The target is a MarR-type helix-turn-helix domain protein from Apilactobacillus ozensis. Its binding site is a helical surface that mixes nonpolar, polar and charged side chains.

Target sequence: MNKKGVENLPDVKHLKQALDNLINQDSQQDHEKAWLIEHMDNENARNVINKLSTRDLHVIAEIYQSQPMQVKRLPDKLKLSQPTISRAINKLAGMNVLSRYKATHNGKEIIVNLTSLGNKIAEIHAQLELHINHRLTQALAKYSSEEINQVTEVLQKLSKV

The binder is a 126-residue nanobody that starts as: QVQLVESGGGLVQPGGSLRLSCAASGSTSRVAIMGWYRQAPGKQRELVAHIGTFGDTDYADSVKGRFTISRDNAKNTVYLQMNSLKPEDTAVYYCNEVRVTGWYSSSGWWPFEVSWGQGTQVTVSS

Modelled complex:
């Protein structure tokens, strides 16, 4: 007994090709880091940025908007494990990007603030994200909210495959 | 609230120069992009040039080498020096500001707002 053949949907093929192209932009992180370095005029900050991962930049951004803040809040906000956050905080403290201290009332709470260097890195990173987000919004301006929502639903469905 | 006031437009002969300025007042952000768009009759509004807080610039290909954008952060003012003007540069020139306005989300999105000036006419005609 033959099953009904797999439906060959050219639109699904084209969607997959577009997704593959988007996913295969591995050099995007390198271009973004190069942009940050290019637009920072402090040599020490450039050297620090060169050693930062995308994860480090997201940690810095979260602290920037919420500082002073408890380190224990970061795992939920960033969807990262507590050990992963702890390693990032130790790295960033060692590079003088943030400072930390213990809350006096129980000794288990670690509070973080960005240093002057950390704030500069957060701001230039926010500038890059502003460019990207604005460009994305302009590129999609001709599509209706309903069309954008449909694409969003498709991507969410595909993330579960 | 951000208010944008443009000035410097006018009538000029081909090959001439104009300098546009745009002063931003009101609530501002340490992270912003200011710039100029233009719209000719019957055409879509297009980017001319923009500049971010850190001096990061971008230009439309059609104006590279002829136009220079600059920014005075202390005055929240952006300038567009337009040299070697051509009839094709005739348009209403709009200043805008794109600024960070809210909280970074865990998805990597910074909320932003866009403000527009009312526009200034530039006419290049012999």
């Amino acid at each position: 007994m033959n099953k009904k053949g797999v439906e060959n949907l050219p639109d699904v093929k084209h969607l997959k090709q577009a997704l593959d192209n988007l996913i295969n932009q591995d050099s995007q992180q390198d271009h973004e880091k190069a942009w940050l370095i290019e637009h920072m005029d402090n040599e020490n900050a450039r050297n620090v940025i060169n050693k930062l991962s995308t994860r480090d930049l997201h940690v810095i951004a979260e602290i920037y908007q919420s500082q002073p803040m408890q380190v224990k809040r970061l795992p939920d906000k960033l969807k990262l494990s507590q050990p992963t956050i702890s390693r990032a905080i130790n790295k960033l403290a060692g590079m003088n990007v943030l400072s930390r201290y213990k809350a006096t009332h129980n000794g288990k709470e670690i509070i973080v603030n960005l240093t002057s260097l950390g704030n500069k890195i957060a701001e230039i990173h926010a500038q890059l994200e502003l460019h990207i987000n604005h460009r994305l919004t302009q590129a999609l301006a001709k599509y209706s909210s309903e069309e954008i929502n449909q694409v969003t639903e498709v991507l969410q469905k595909l993330s579960k495959v | 609230q951000v208010q944008l006031v443009e000035s410097g437009g006018g009538l000029v002969q081909p090959g001439g120069s104009l300098r546009l300025s745009c002063a931003a007042s009101g609530s501002t952000s340490r992270v912003a992009i200011m710039g100029w768009y233009r719209q000719a009759p019957g055409k879509q509004r297009e980017l001319v040039a923009h500049i971010g807080t850190f001096g990061d610039t971008d230009y439309a290909d059609s104006v590279k080498g002829r136009f220079t954008i600059s920014r005075d952060n202390a005055k929240n003012t952006v300038y567009l020096q337009m040299n070697s003007l051509k009839p094709e540069d005739t348009a209403v020139y709009y200043c805008n500001e794109v600024r960070v306005t809210g909280w970074y989300s865990s998805s990597g999105w910074w909320p932003f707002e866009v403000s527009w000036g009312q526009g200034t006419q530039v006419t290049v005609s012999s």

Numbering is sequential along each chain and follows no antibody scheme. All structures, and all gains and losses in binding, are computational estimates rather than measurements. Each design is compared with its parent, the best design so far.

## Design 1: F112L

Tighter or looser binding after F112L?

Prediction: Much looser. In the parent, CDR3's Phe112 rests against the target's Leu130, Asn133, His134 and Thr137. With leucine, the binder has no reliable placement, suggesting that this patch needs the broad aromatic ring.

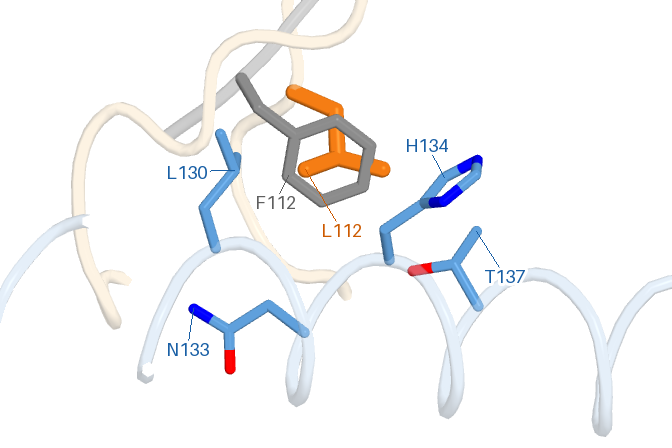
F112L overlaid on the parent's pose, with the old side chain gray, the new one orange, and target Leu130, Asn133, His134 and Thr137 blue. Each close-up shows one of several predicted models, with close polar atoms joined by dashes; the description keeps to bonds found in a majority of the models.

## Design 2: I33K

Is I33K an upgrade over the parent for binding?

Prediction: No, it's a steep downgrade. Ile33 in CDR1 lies against target Leu130 and His131, and the lysine variant yields no convincing complex. Burying a charge there is probably costly.

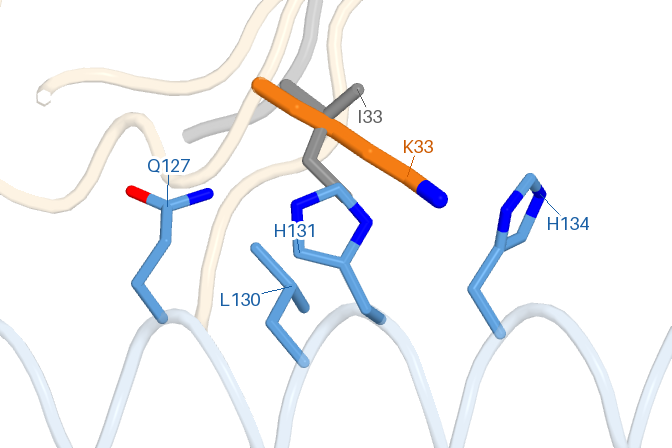
I33K overlaid on the parent's pose, near target Leu130 and His131.

## Design 3: F112S

What does F112S do to the interaction with the target?

Prediction: It loosens the interaction greatly. As with leucine, the binder's position becomes uncertain. Small, polar serine presumably cannot cover the target surface from Leu130 to Thr137 as phenylalanine does.

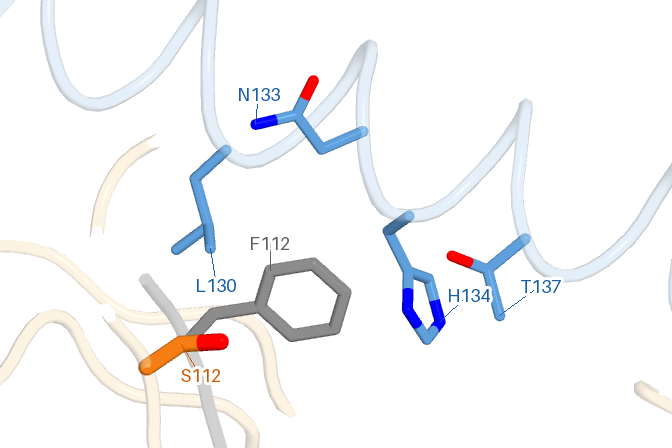
F112S with target Leu130, Asn133, His134 and Thr137.

## Design 4: D58E

Does the D58E variant bind more tightly than the parent?

Prediction: Yes, it binds more tightly. Asp58 in CDR2 has no lasting partner, whereas Glu58 forms a salt bridge with target Arg135. The extra methylene likely brings the same charge within reach. D58E is carried forward.

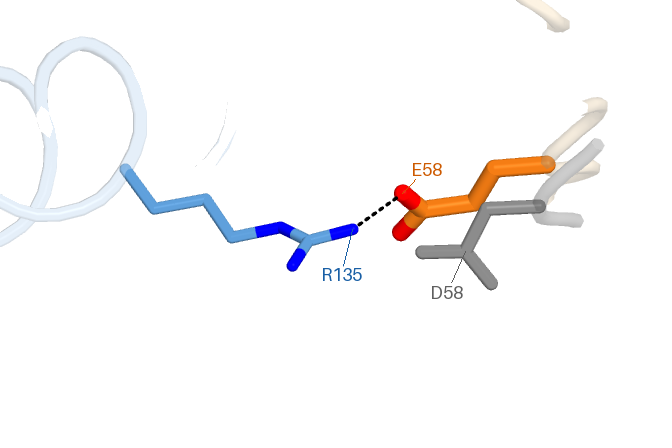
D58E with target Arg135.

## Design 5: T53Q/E58D/R99W

Does T53Q/E58D/R99W leave binding intact?

Prediction: No, it impairs binding severely. In the parent, CDR2's Thr53 makes a backbone hydrogen bond with target Gln127, Glu58 pairs with target Arg135, and CDR3's Arg99 grazes target Leu130. The variant has no dependable pose. Undoing D58E probably contributes, but the three effects cannot be separated.

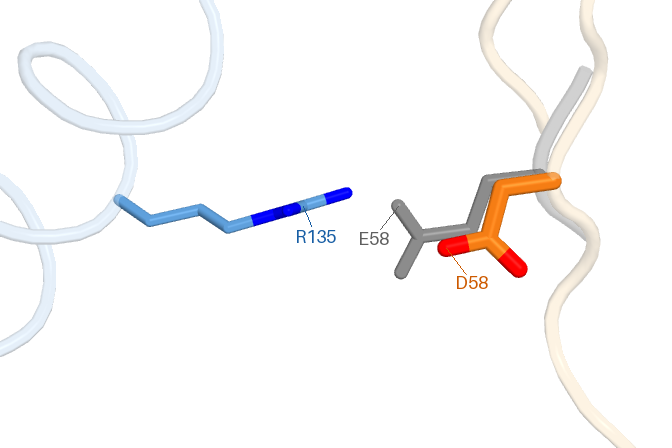
E58D overlaid on the parent's pose, near target Arg135.

## Design 6: W110Y

Is binding tighter or looser after W110Y?

Prediction: Tighter. Trp110 in CDR3 touches target Ala126 and makes a backbone hydrogen bond with Asn133. Tyrosine keeps both, adds packing against target His125 and Glu129, and hydrogen-bonds to His125. A slimmer ring with a hydroxyl seems to suit this partly polar spot.

Nearby, binder Trp103 takes over a backbone hydrogen bond to target Gln65 from binder Tyr104, and binder Ser105 gains a hydrogen bond to target Glu62. W110Y joins the parent.

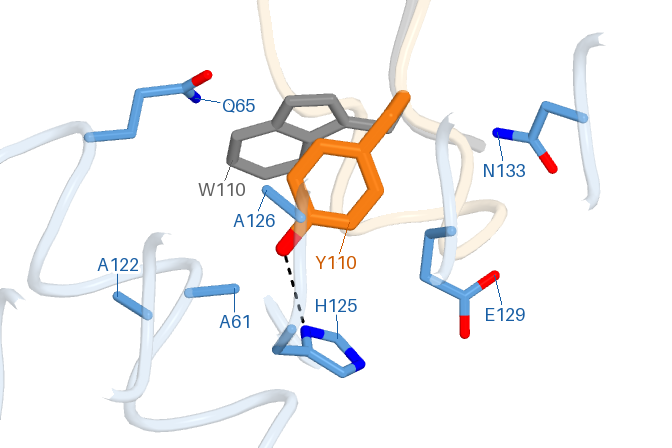
W110Y with target His125, Ala126, Glu129 and Asn133.

## Design 7: V98R

Is V98R an upgrade for binding?

Prediction: No, it's a major downgrade. Val98 in CDR3 sits against target Leu130 and His134, while arginine keeps only His134. Binder Ser105, Tyr110 and Phe112 also lose contacts, so the long, charged side chain may unsettle the loop.

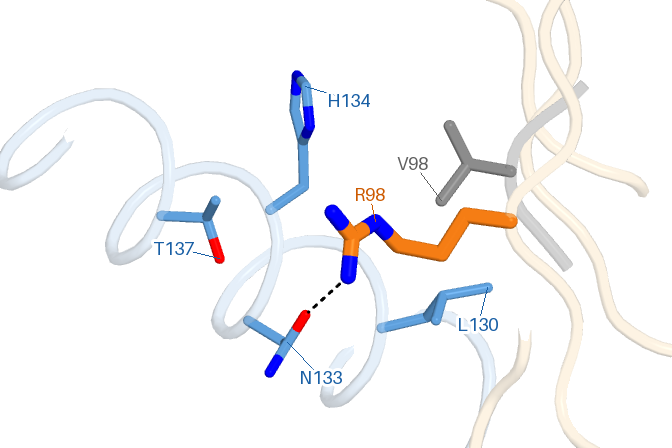
V98R with target Leu130, Asn133, His134 and Thr137.

## Design 8: V98A/S105G/W109S

What does V98A/S105G/W109S do to the interaction?

Prediction: It loosens the interaction. All three CDR3 residues shrink. Ala98 only skims target Leu130 and His134, Gly105 loses serine's hydrogen bonds to target Glu62 and the Lys77 backbone, and Ser109 hardly reaches target Asn133, where tryptophan rests in the parent. Any of these losses could contribute.

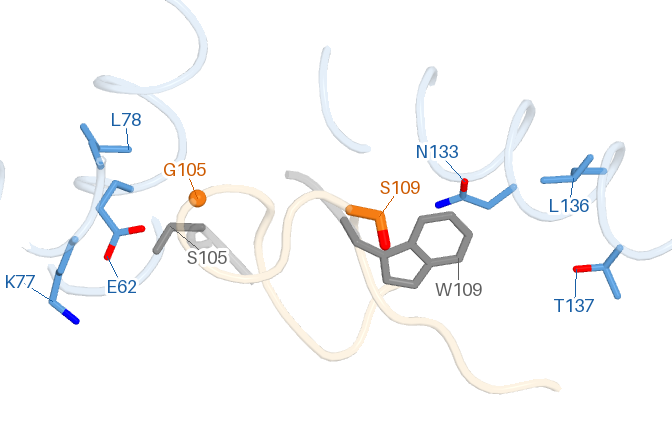
S105G and W109S with target Glu62, Lys77, Leu78 and Asn133.

## Design 9: A32Y/F54Y/V100I

Does the A32Y/F54Y/V100I variant hold the target more tightly?

Prediction: No, binding is weaker. Position 32 in CDR1 keeps its backbone hydrogen bond with target Gln127. Tyr54 in CDR2 retains phenylalanine's contacts with target Glu123, Ile124 and Gln127, and adds His39. Position 100 in CDR3 shifts from target Leu130 to Ala126. These contacts do not clearly explain the decline.

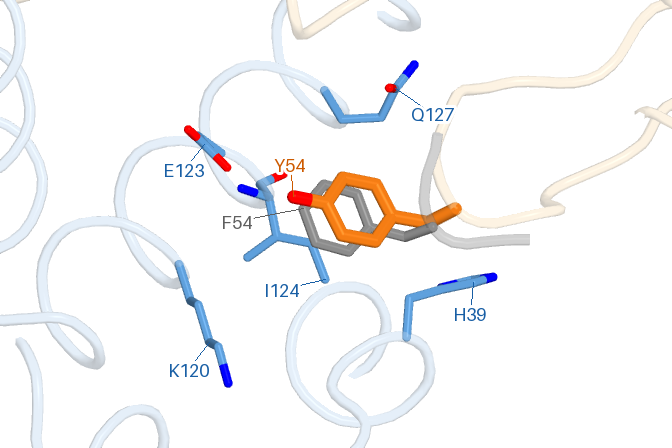
F54Y with target His39, Glu123, Ile124 and Gln127.

## Design 10: Y110D

Does Y110D leave binding intact?

Prediction: No, it impairs binding badly. Aspartate removes the ring lying against target His125, Ala126 and Glu129, and no trustworthy pose emerges. Repulsion from Glu129 may compound the lost packing.

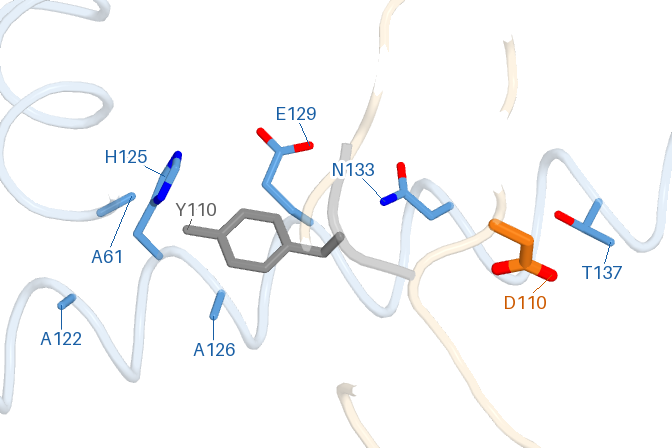
Y110D overlaid on the parent's pose, near target His125, Ala126 and Glu129.

## Design 11: I33W

Tighter or looser binding with I33W?

Prediction: Far looser. The binder can no longer be placed with confidence. Tryptophan is probably too bulky for isoleucine's space beside target Leu130 and His131. Taken with I33K, this suggests that both size and nonpolar character matter.

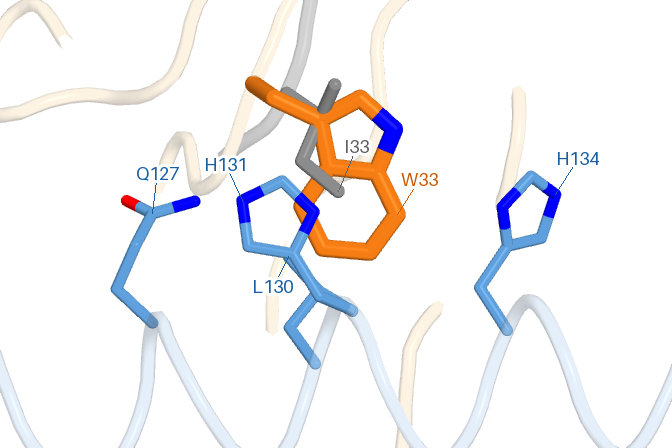
I33W overlaid on the parent's pose, near target Leu130 and His131.

## Design 12: S105D

Is S105D an upgrade over the parent?

Prediction: No, it's a downgrade. Binder Ser105 hydrogen-bonds to target Glu62 and the Lys77 backbone, whereas aspartate finds no stable partner. A hydroxyl can donate a hydrogen bond to glutamate, but a second carboxylate is likely repelled.

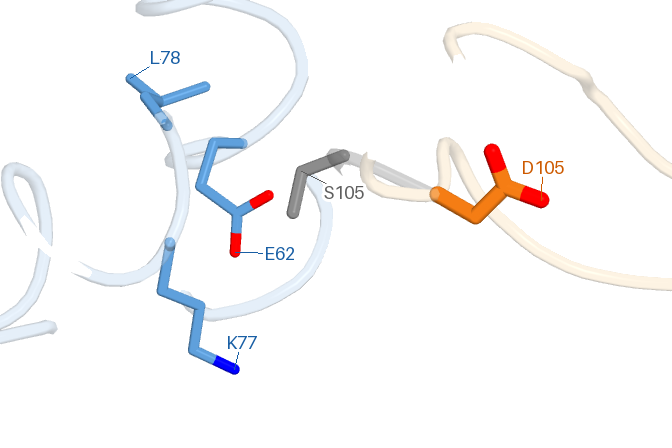
S105D with target Glu62, Lys77 and Leu78.

## Design 13: V31L

How does V31L affect the interaction?

Prediction: It loosens the interaction sharply. Val31 in CDR1 nestles against target Glu123, Ala126 and Gln127. Leucine, though larger, only brushes them, and binder Ala32 loses its backbone hydrogen bond with Gln127. The longer side chain may push the loop off the helix.

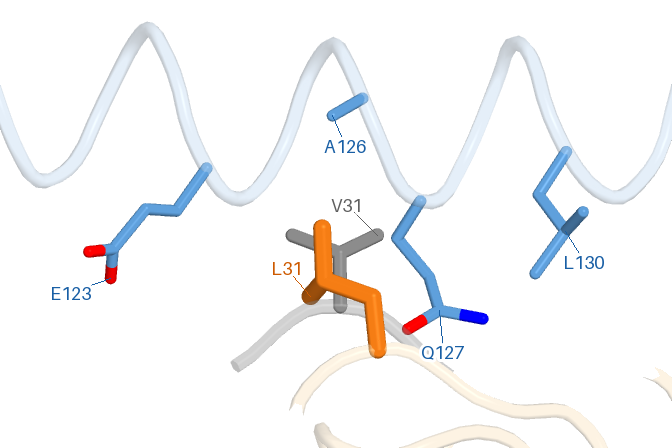
V31L with target Glu123, Ala126, Gln127 and Leu130.

## Design 14: Y110G

Does the Y110G variant bind more tightly than the parent?

Prediction: No, binding is much weaker. Glycine keeps none of tyrosine's contacts with target His125, Ala126, Glu129 and Asn133. Binder Val98 and Phe112 also lose their packing against target His134, so the ring may help organize CDR3.

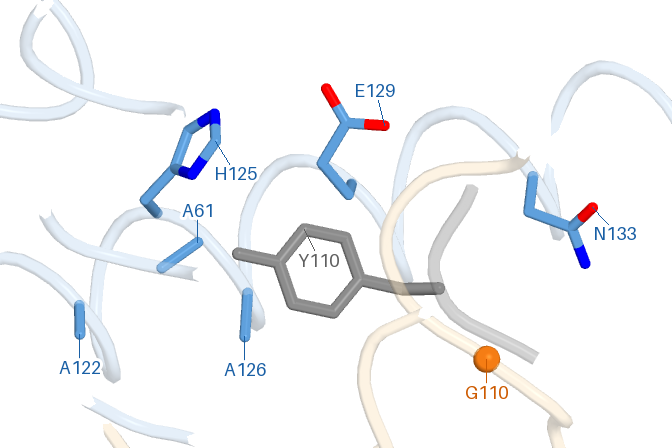
Y110G with target His125, Ala126, Glu129 and Asn133.

## Design 15: R30K/A32T/G52L

Does R30K/A32T/G52L leave binding intact?

Prediction: Yes, and it improves it. Gly52 in CDR2 scarcely meets target Gln127, whereas leucine fits against Trp35, Gln127 and His131. In CDR1, Thr32 preserves the backbone hydrogen bond with target Gln127, and Lys30 gives up arginine's salt bridge to target Glu123. Binder Asp56 moves its hydrogen bond from target His131 to His39 and sits near the like-charged Glu38.

Filling the space at position 52 is a plausible source of the gain, though no design isolates it. All three mutations are carried forward.

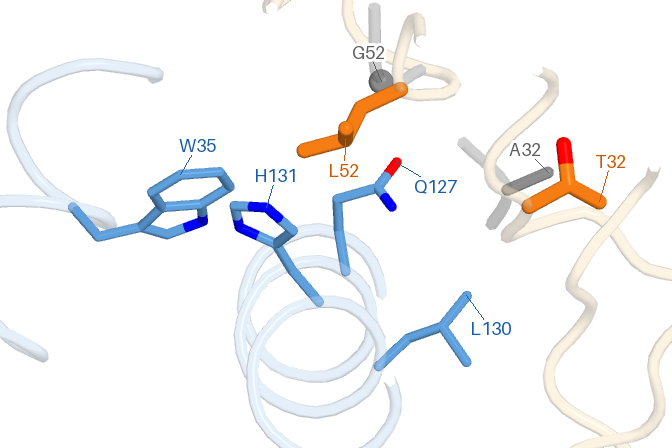
G52L and A32T with target Trp35, Gln127, Leu130 and His131.

## Design 16: V31Y

Tighter or looser binding after V31Y?

Prediction: Much looser. Tyrosine gains a hydrogen bond to target Tyr64 but loses valine's packing against Gln127, while binder Trp103 loses contacts with target His58 and Glu62. As with leucine, a larger residue seems to fit poorly here.

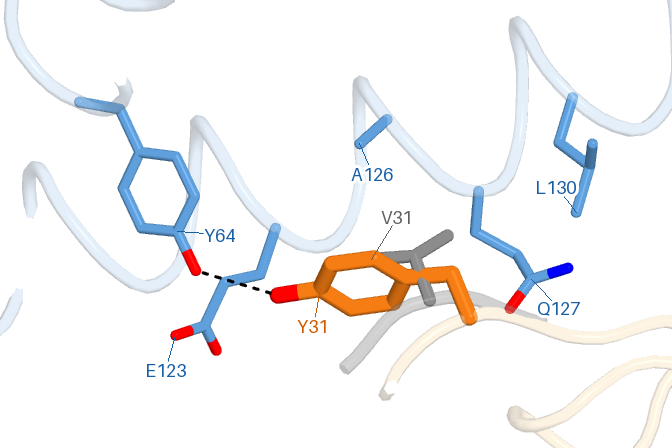
V31Y with target Tyr64, Glu123, Ala126 and Gln127.

## Design 17: Y110H

Is Y110H an upgrade for binding?

Prediction: No, it's a downgrade. Histidine touches and hydrogen-bonds to target Glu129, but lacks tyrosine's contacts with His125, Ala126 and Asn133. The smaller ring appears to be only a partial substitute.

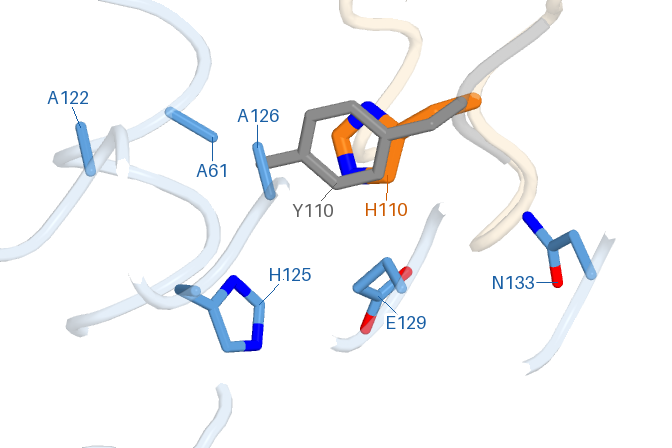
Y110H with target His125, Ala126, Glu129 and Asn133.

## Design 18: I33F/T53S/D56Y

What does I33F/T53S/D56Y do to the interaction?

Prediction: It loosens the interaction. Phe33 adds target His134 to isoleucine's contacts, and Ser53 adds a hydrogen bond to target Gln127. Tyr56 in CDR2 hydrogen-bonds to target Gln28 instead of His39. However, binder Val31, Thr32 and Leu52 lose contacts with target Glu123, Gln127 and Trp35, respectively. Those losses may outweigh the gains, but no single mutation can be blamed.

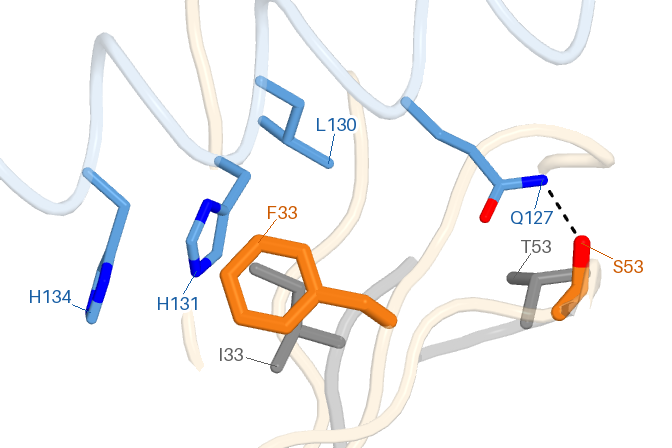
I33F and T53S with target Gln127, Leu130, His131 and His134.

## What this target wants

The best design overall is design 15, which carries R30K/A32T/G52L/D58E/W110Y and is predicted to bind far better than the starting nanobody.

Final sequence: QVQLVESGGGLVQPGGSLRLSCAASGSTSKVTIMGWYRQAPGKQRELVAHILTFGDTEYADSVKGRFTISRDNAKNTVYLQMNSLKPEDTAVYYCNEVRVTGWYSSSGWYPFEVSWGQGTQVTVSS

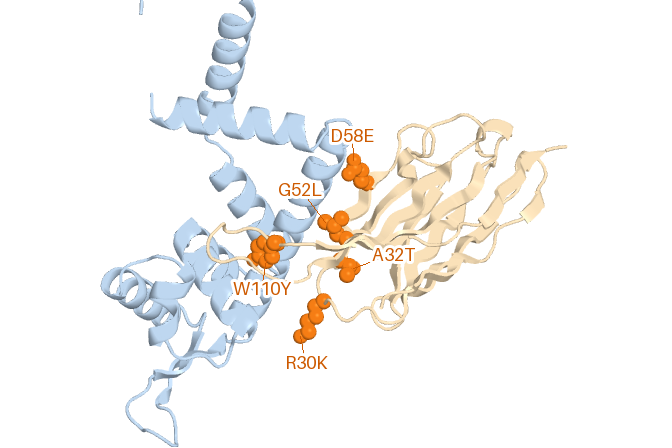
The final complex, with the target pale blue, the binder pale orange and the side chains that differ from the start as orange spheres.

The predictions favor closely fitted nonpolar side chains along the target helix from Glu123 to Thr137. On the binder, that means compact, branched Val31, Ile33 and Val98, together with aromatic Phe112. Binder Phe54 and Leu52 extend this surface, while positions 32 and 53 make backbone hydrogen bonds with target Gln127.

At the more polar spots, they favor tyrosine at binder position 110, for both packing and a hydrogen bond to target His125, and a small donor such as Ser105 beside target Glu62, which binder Trp103 also engages. Glutamate is preferred to aspartate at binder position 58, although its salt bridge is not among the final model's contacts.

The predictions argue against charges at binder positions 33 and 98, aspartate at 105 or 110, extra bulk at 31, tryptophan at 33, and losing the ring at 110 or 112. They also caution that a new contact can come at the expense of existing ones nearby.